Designing a minibinder for a DUF222 domain-containing protein

The starting design is a 65-residue, four-helix minibinder set against a DUF222 domain-containing protein from Mycobacteroides abscessus. All structures and binding effects described here are computed, not measured in a laboratory.

Target sequence: MSSIADSDAAEVLAGLCGAVDALSELDTSALTRHDRLTILRDVETLLRRIPTATHGIVNELVAGHVPGQFGGASLGDVLADTLRITRADARRRIRDAAELAPTVALTGTSIEPVLVATAAAQRAGTAGGDHIAVIRRFWDRVPRAVDAPRPG

Starting binder: MSVKEFVEKFFKKNPKEFEELRELFKDDPELALKFLKERRNQLKKQGIPEEILDEMMKELIKRLK

Here is the predicted structure of the unmutated complex.
């Protein structure tokens, strides 16, 4: 059972599509300003949570990626082409999955994400990808900035 | 370069990143600190001297507050 046509995966994706369609058809014209803002806030929270649901899939693709399988293309290139996203975005998603998803030890035991608090906030929808990315960009530059020995 | 110079240069060259971090600290300062401390600890495990990382934290908090 390795096809997306399998009932479990197809059923999950159909449910998600149905929920998006229902949101699109929702009549909000009689709602208050407060209620409309509440809908937007709750949708934003869900959008922030969705990457949590796909980190595992990305990590499985990383683990199974064989050099030359796609003409020598990196997984980042494959993801960018398949998802129609930028190469920078693809690299970010691969790194997010590595840092924010739980993994499984050889014993079968679940291993917490490298960044436990960040992963929990993403799962809850309280932090967006931009916040995670800007902190990452800042700290990534620290090793370059201080590569000379410091007195002391 | 010094830690202070690095932080000043980073935000001067990256004004959008500065505003994004300020917004995070304004909205949820405890969460922002948790994120920064997590990343700091990751770099400590990679061998970056703790005194440099602590100085970075001080400079960040000073500017984002």
């Amino acid at each position: 059972m390795s096809s997306i046509a399998d009932s479990d995966a197809a059923e999950v994706l159909a449910g998600l599509c149905g929920a998006v369609d229902a949101l699109s058809e929702l009549d909000t014209s009689a709602l208050t300003r407060h209620d409309r803002l509440t809908i937007l806030r709750d949708v934003e929270t869900l959008l922030r949570r969705i990457p949590t649901a796909t980190h595992g899939i990305v990590n499985e693709l990383v683990a199974g990626h064989v050099p030359g399988q796609f003409g020598g293309a990196s997984l980042g290139d494959v993801l960018a082409d398949t998802l129609r996203i930028t190469r920078a975005d693809a690299r970010r998603r691969i790194r997010d999955a590595a840092e924010l998803a739980p993994t499984v030890a050889l014993t079968g035991t679940s291993i917490e994400p490298v960044l436990v608090a960040t992963a929990a906030a993403q799962r809850a929808g309280t932090a967006g990808g931009d916040h995670i990315a800007v902190i990452r960009r800042f700290w990534d530059r620290v090793p370059r900035a201080v590569d000379a020995p410091r007195p002391g | 370069m010094s830690v202070k110079e690095f932080v000043e240069k980073f935000f001067k060259k990256n004004p959008k990143e500065f505003e994004e971090l300020r917004e995070l600290f304004k909205d949820d300062p405890e969460l922002a600190l948790k994120f920064l401390k997590e990343r700091r600890n990751q770099l400590k495990k990679q061998g970056i001297p703790e005194e440099i990382l602590d100085e970075m934290m001080k400079e960040l908090i000073k500017r984002l507050k």

Binder helices 1 and 2 lie along the target helix bearing Val134, Phe138 and Arg141. Helix 3 stretches from the target's Ala117 region to Trp139, which helix 4 also touches. Throughout, residues numbered up to 65 are the binder's and higher numbers are the target's. Each trial alters the incumbent, the best design so far, and is compared with it.

Trial 1. Arg39Ala is paired with Arg63Leu. Arg39 forms a salt bridge with the target's Glu99 and rests against Trp139 and Arg136, despite the like charges of Arg136 and Arg95; Arg63 has no lasting contact. Predicted binding is sharply reduced, and the binder cannot be placed reliably. Losing Arg39's charge and reach is the likelier cause, though neither swap is tested alone.

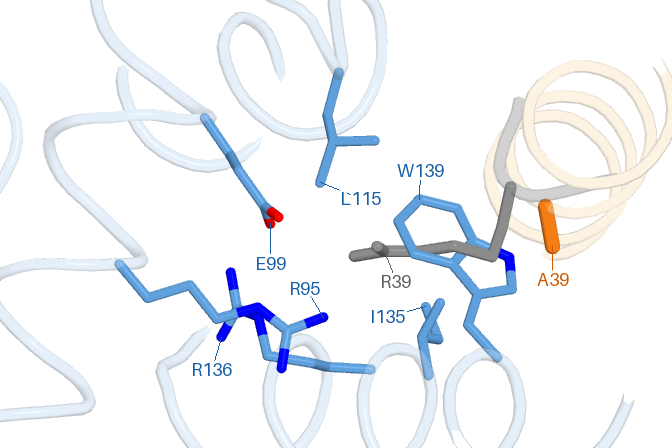
Arg39Ala near Glu99, Arg136 and Trp139, with the old side chain gray, the new one orange and target residues blue. Each close-up shows one of several predicted models, with close polar atoms joined by dashes; some don't hold up in repeat predictions, and the text doesn't count them.

Trial 2. Glu38Trp replaces a helix 3 residue that touches Leu115 and Ala117 and hydrogen-bonds to Thr118 and the backbone of Val116 through Thr118. The result is a large predicted loss, with no dependable placement. Glutamate's carboxylate suits exposed backbone NH groups, and a bulky indole probably cannot substitute.

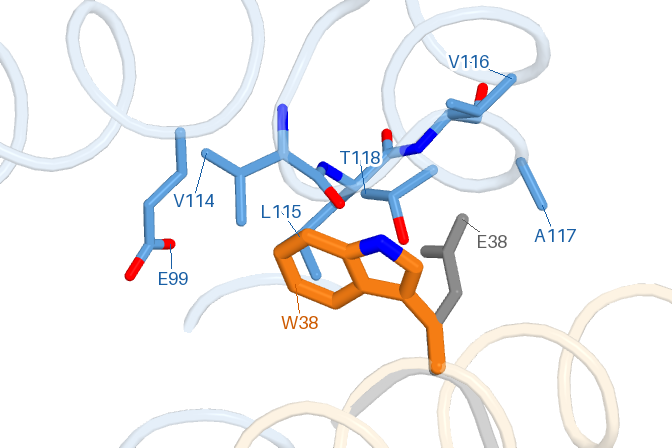
Glu38Trp, overlaid on the incumbent's pose, beside target residues Leu115 to Thr118.

Trial 3. Leu60Met changes a helix 4 residue lying against Phe138 and Trp139. Predicted affinity falls. Methionine keeps the same partners, so the contacts do not explain the drop; its greater flexibility may be a cost.

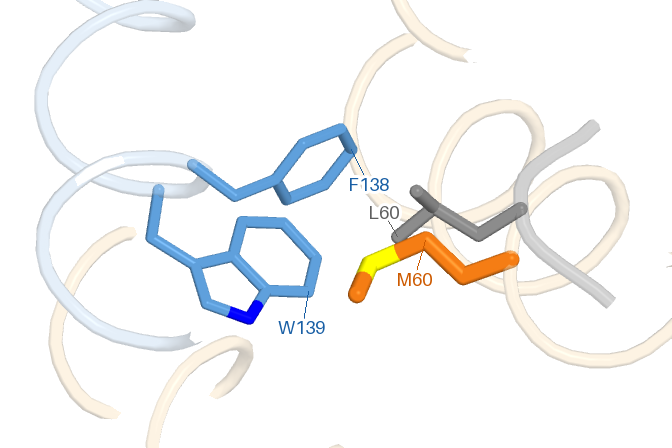
Leu60Met beside the target's Phe138 and Trp139.

Trial 4. Phe10Met comes with Leu36Lys. Phe10 leans on Phe138 and Arg141, and Leu36 on Ile135 and Trp139. Together they are predicted to impair binding severely, leaving the binder's position uncertain. Burying a charged lysine against a hydrophobic patch is plausibly costly, but Met10 may contribute.

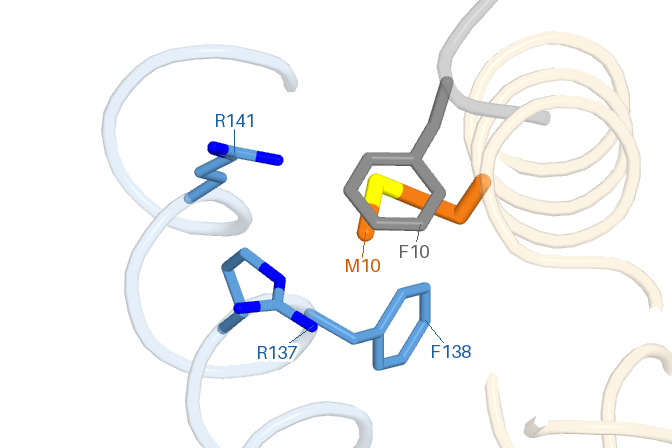
Phe10Met near the target's Arg137, Phe138 and Arg141.

Trial 5. Leu36Tyr puts an aromatic ring where leucine meets Ile135 and Trp139. Predicted binding is essentially unchanged, and the incumbent stays. Tyrosine keeps Ile135 but not Trp139, and a few contacts elsewhere lapse, including Val7 with Phe138. The site seems to tolerate a larger uncharged residue without rewarding it.

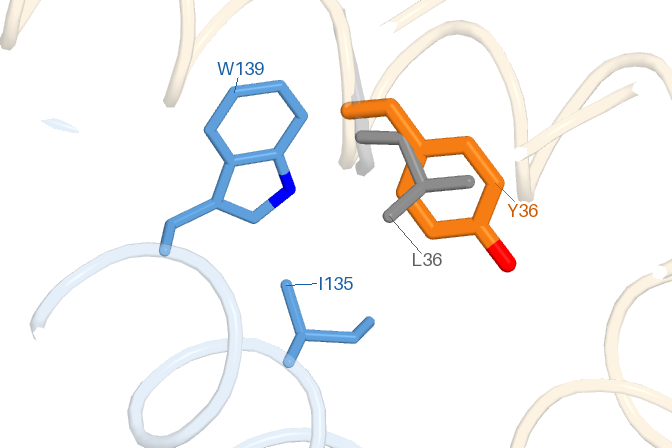
Leu36Tyr beside the target's Ile135 and Trp139.

Trial 6. Glu17Lys and Glu38Arg reverse two charges. Glu17, on helix 2, touches Val134 and forms a salt bridge with Arg137, while Glu38 holds the backbone around Ala117. Predicted affinity falls steeply, and no convincing arrangement emerges. Either swap could be responsible: lysine should repel Arg137, and arginine's side chain cannot accept backbone hydrogen bonds.

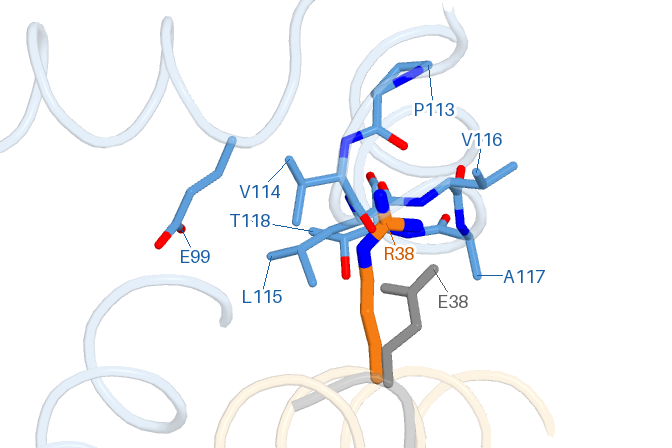
Glu38Arg, overlaid on the incumbent's pose, near Glu99 and Leu115 to Thr118.

Trial 7. Glu38Gln removes the charge from that same hydrogen-bonding residue, and Leu53Ile alters a side chain that only grazes Trp139. A large predicted loss follows, again without a trustworthy pose. Glutamine keeps glutamate's shape, so the carboxylate itself may matter, although Ile53 could also disturb helix 4.

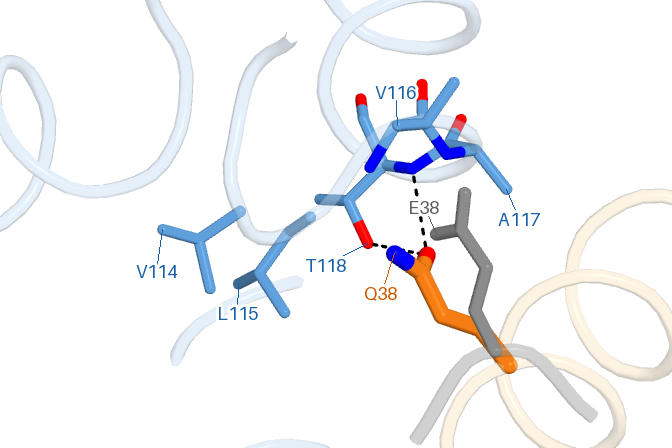
Glu38Gln beside target residues Val114 to Thr118.

Trial 8. Phe35Arg exchanges a helix 3 ring nestled among Ala117, Thr118, Ala121, Ala127 and Ile135. Predicted binding is greatly reduced, and the binder's placement becomes unreliable. This mostly nonpolar pocket probably cannot compensate for burying a charge.

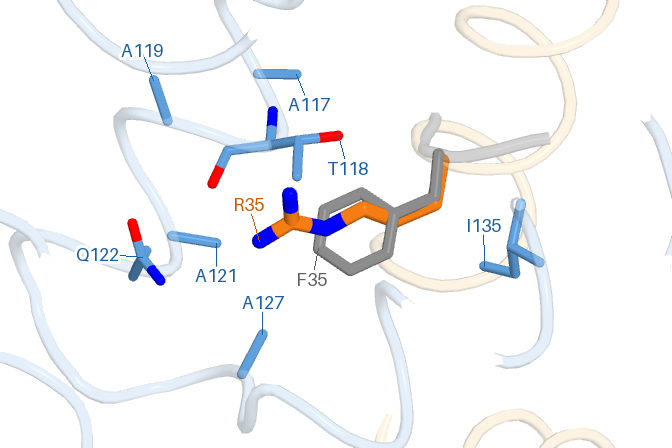
Phe35Arg, overlaid on the incumbent's pose, among Thr118, Ala121, Ala127 and Ile135.

Trial 9. Ile52Thr makes a helix 4 residue touching Val146 and Arg150 smaller and more polar. Predicted affinity holds about level, so the swap is not kept. Threonine retains Val146 but loses Arg150, and Val7 leaves Phe138. The lost contacts apparently contribute little.

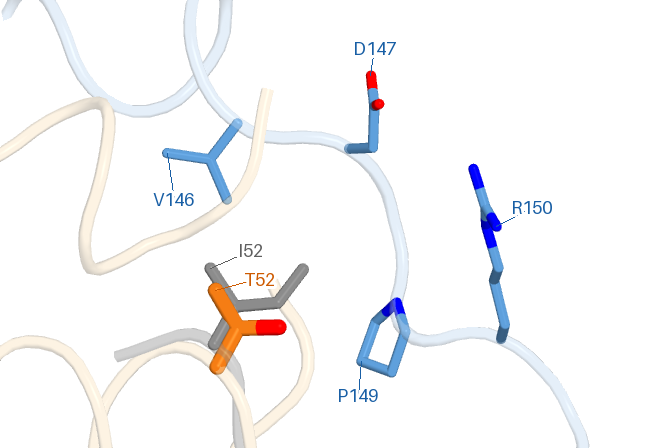
Ile52Thr near the target's Val146, Pro149 and Arg150.

Trial 10. Phe35Val shrinks the residue in the pocket between Thr118 and Ile135, while Gln42Phe enlarges one that merely brushes Glu99, Val114 and Leu115. The pair gives a predicted gain and is carried forward. Val35 reaches only Thr118, and Phe42 settles against Val114 and Leu115; Phe6 loses Val142, and Leu60 loses Trp139. Covering the hydrophobic loop may outweigh the emptier pocket, but neither swap is isolated.

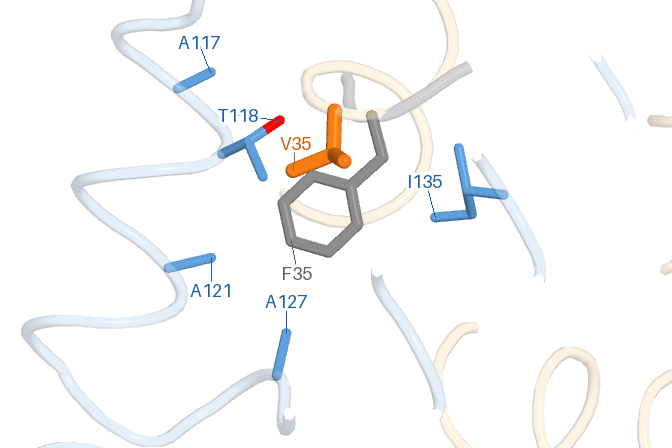
Phe35Val among the target's Thr118, Ala121, Ala127 and Ile135.

Trial 11. Phe10Leu trims the helix 1 side chain against Phe138 and Arg141. Predicted binding is improved, making this the new incumbent. Leucine keeps both partners, while Leu31 gains Thr126 and Phe6 leaves Phe138. A compact, branched residue may let the binder seat better, though the contacts give no clear explanation.

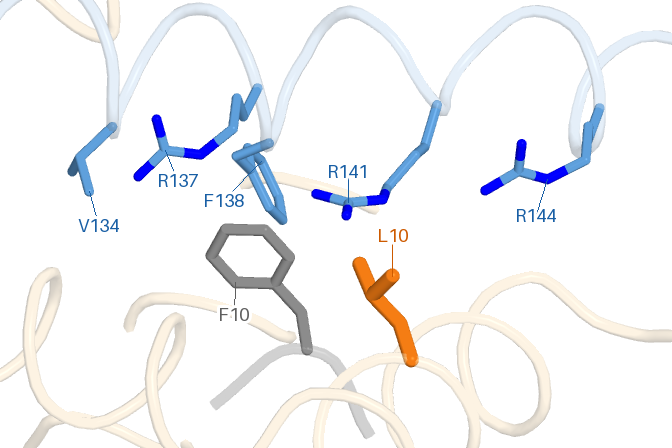
Leu10 in place of Phe10, near the target's Arg137, Phe138 and Arg141.

Trial 12. Leu10Met is combined with Arg39Phe. Leu10 touches Phe138 and Arg141; Arg39 pairs with Glu99 and lies against Arg136 and Trp139. Predicted affinity falls heavily. The binder shifts, bringing Met10 to Val142 and Phe39 to Phe138, Val142 and Pro143, and Glu38 loses its hydrogen bonds to Thr118. Arg39 may help fix the binder's alignment, but Met10 could share the blame.

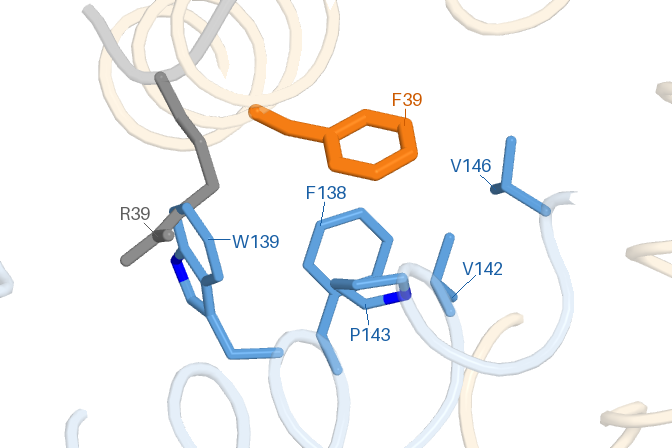
Arg39Phe near Phe138, Val142 and Pro143, with the old binder overlaid on the new pose.

Trial 13. Ile52Phe enlarges a residue that now scarcely reaches Val146. This is predicted to impair binding strongly. The ring finds Pro151, a contact that does not explain the loss. Since threonine was tolerated earlier, excess bulk may be the problem.

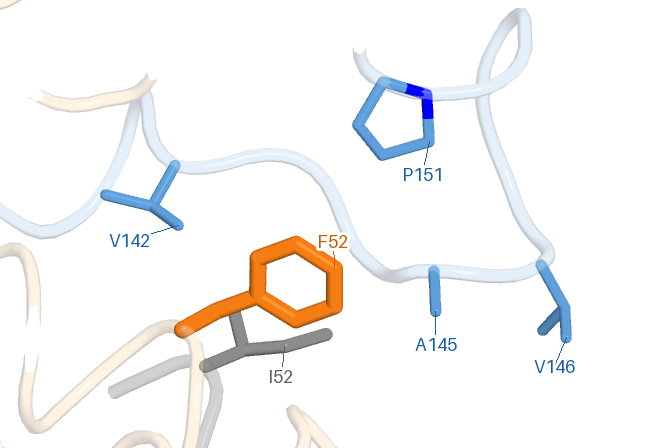
Ile52Phe near the target's Val142, Val146 and Pro151.

Trial 14. Lys34Phe accompanies Leu60Arg. Lys34, on helix 3, rests on Ala117, and Leu60 on Phe138. The predicted loss is large. The binder adopts a different pose, with Phe34 against Ala117, Thr118, Ala121 and Ile135, and Arg60 without a stable partner. Phe34 may compete for residue 35's pocket, or arginine may be unsuited to Phe138; the effects cannot be separated.

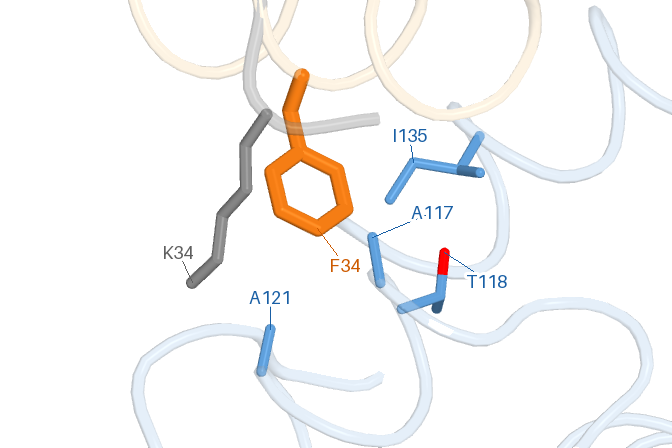
Lys34Phe near Ala117, Thr118, Ala121 and Ile135, with the old binder overlaid on the new pose.

Trial 15. Val35Met lengthens a side chain that, in the incumbent, touches only Ile135. Predicted affinity rises, and the swap is kept. Methionine reaches Thr118, Ala127, Ile132 and Ile135. Elsewhere, Asn14 gains a hydrogen bond to Arg141 and Leu24 meets Asp130, while Leu10 leaves Phe138. A long, flexible, nonpolar chain probably fills the pocket better than valine.

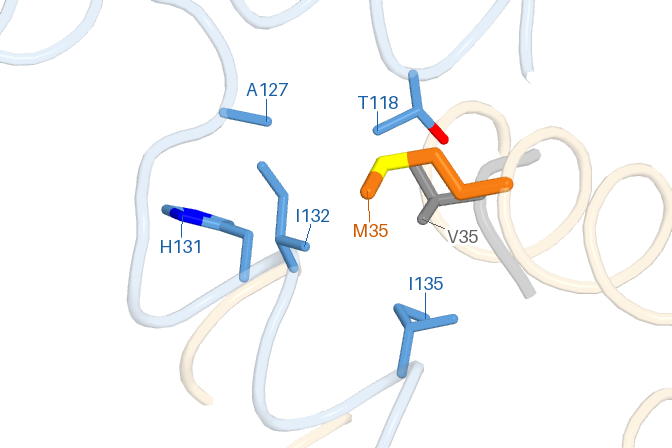
Val35Met among the target's Thr118, Ala127, Ile132 and Ile135.

Trial 16. Met35Val shortens that pocket residue again, and Leu43Phe enlarges a helix 3 neighbour of Trp139. Predicted binding is much reduced. Val35 retains only Ile135, Phe43 touches Trp139 and Pro143, and Asn14's hydrogen bond disappears. The previous trial suggests that vacating the pocket explains some of the loss, and Phe43 may add to it.

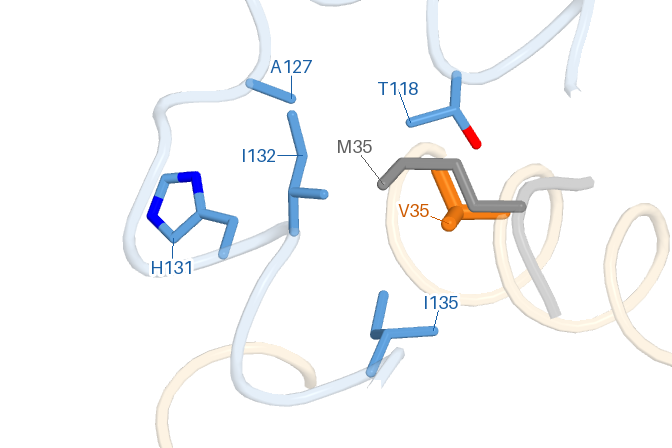
Met35Val among the target's Thr118, Ala127, Ile132 and Ile135.

The best design overall comes from trial 15 and differs from the start by Phe10Leu, Phe35Met and Gln42Phe. Its predicted binding is greatly improved, and its interface is modelled with confidence.

Final binder: MSVKEFVEKLFKKNPKEFEELRELFKDDPELALKMLKERRNFLKKQGIPEEILDEMMKELIKRLK

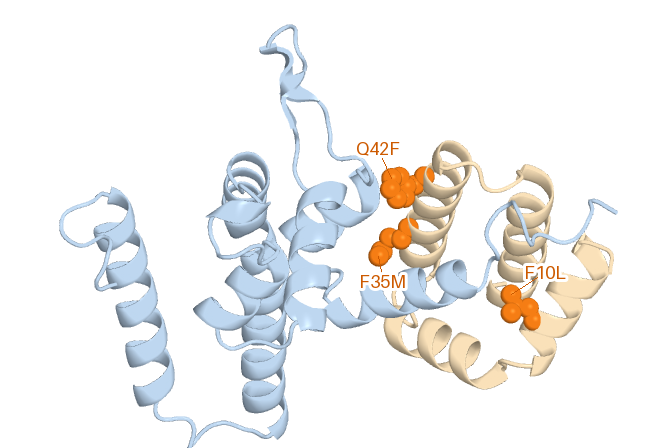
The final complex, with the target pale blue, the binder pale orange and the changed side chains as orange spheres.

For this target, the predictions favor a largely hydrophobic interface with precise polar anchors on binder helix 3. Glu38 hydrogen-bonds to the target backbone from Val116 to Thr118, and Arg39 pairs with Glu99 while lying against Trp139. Every variant replacing either brings a large predicted loss, although only Glu38 is changed alone.

Position 35 favors a nonpolar residue long enough to reach Ala127 and Ile132, with methionine preferred to valine. Phe42 covers Val114 and Leu115, though its separate contribution is untested. Leucine is favored over phenylalanine at 10, beside Arg141, and over methionine at 60, beside Phe138. Leu36, Leu43, Met56 and Met57 surround Trp139, and in the final model Glu17 and Glu20 form salt bridges with Arg141 and Arg137 respectively.

The predictions argue against a positive charge at 35 and a bulky ring at 38 or 52. Less certainly, because they come from paired swaps, they also discourage positive charges at 17, 36 and 60, and phenylalanine at 34 or 43.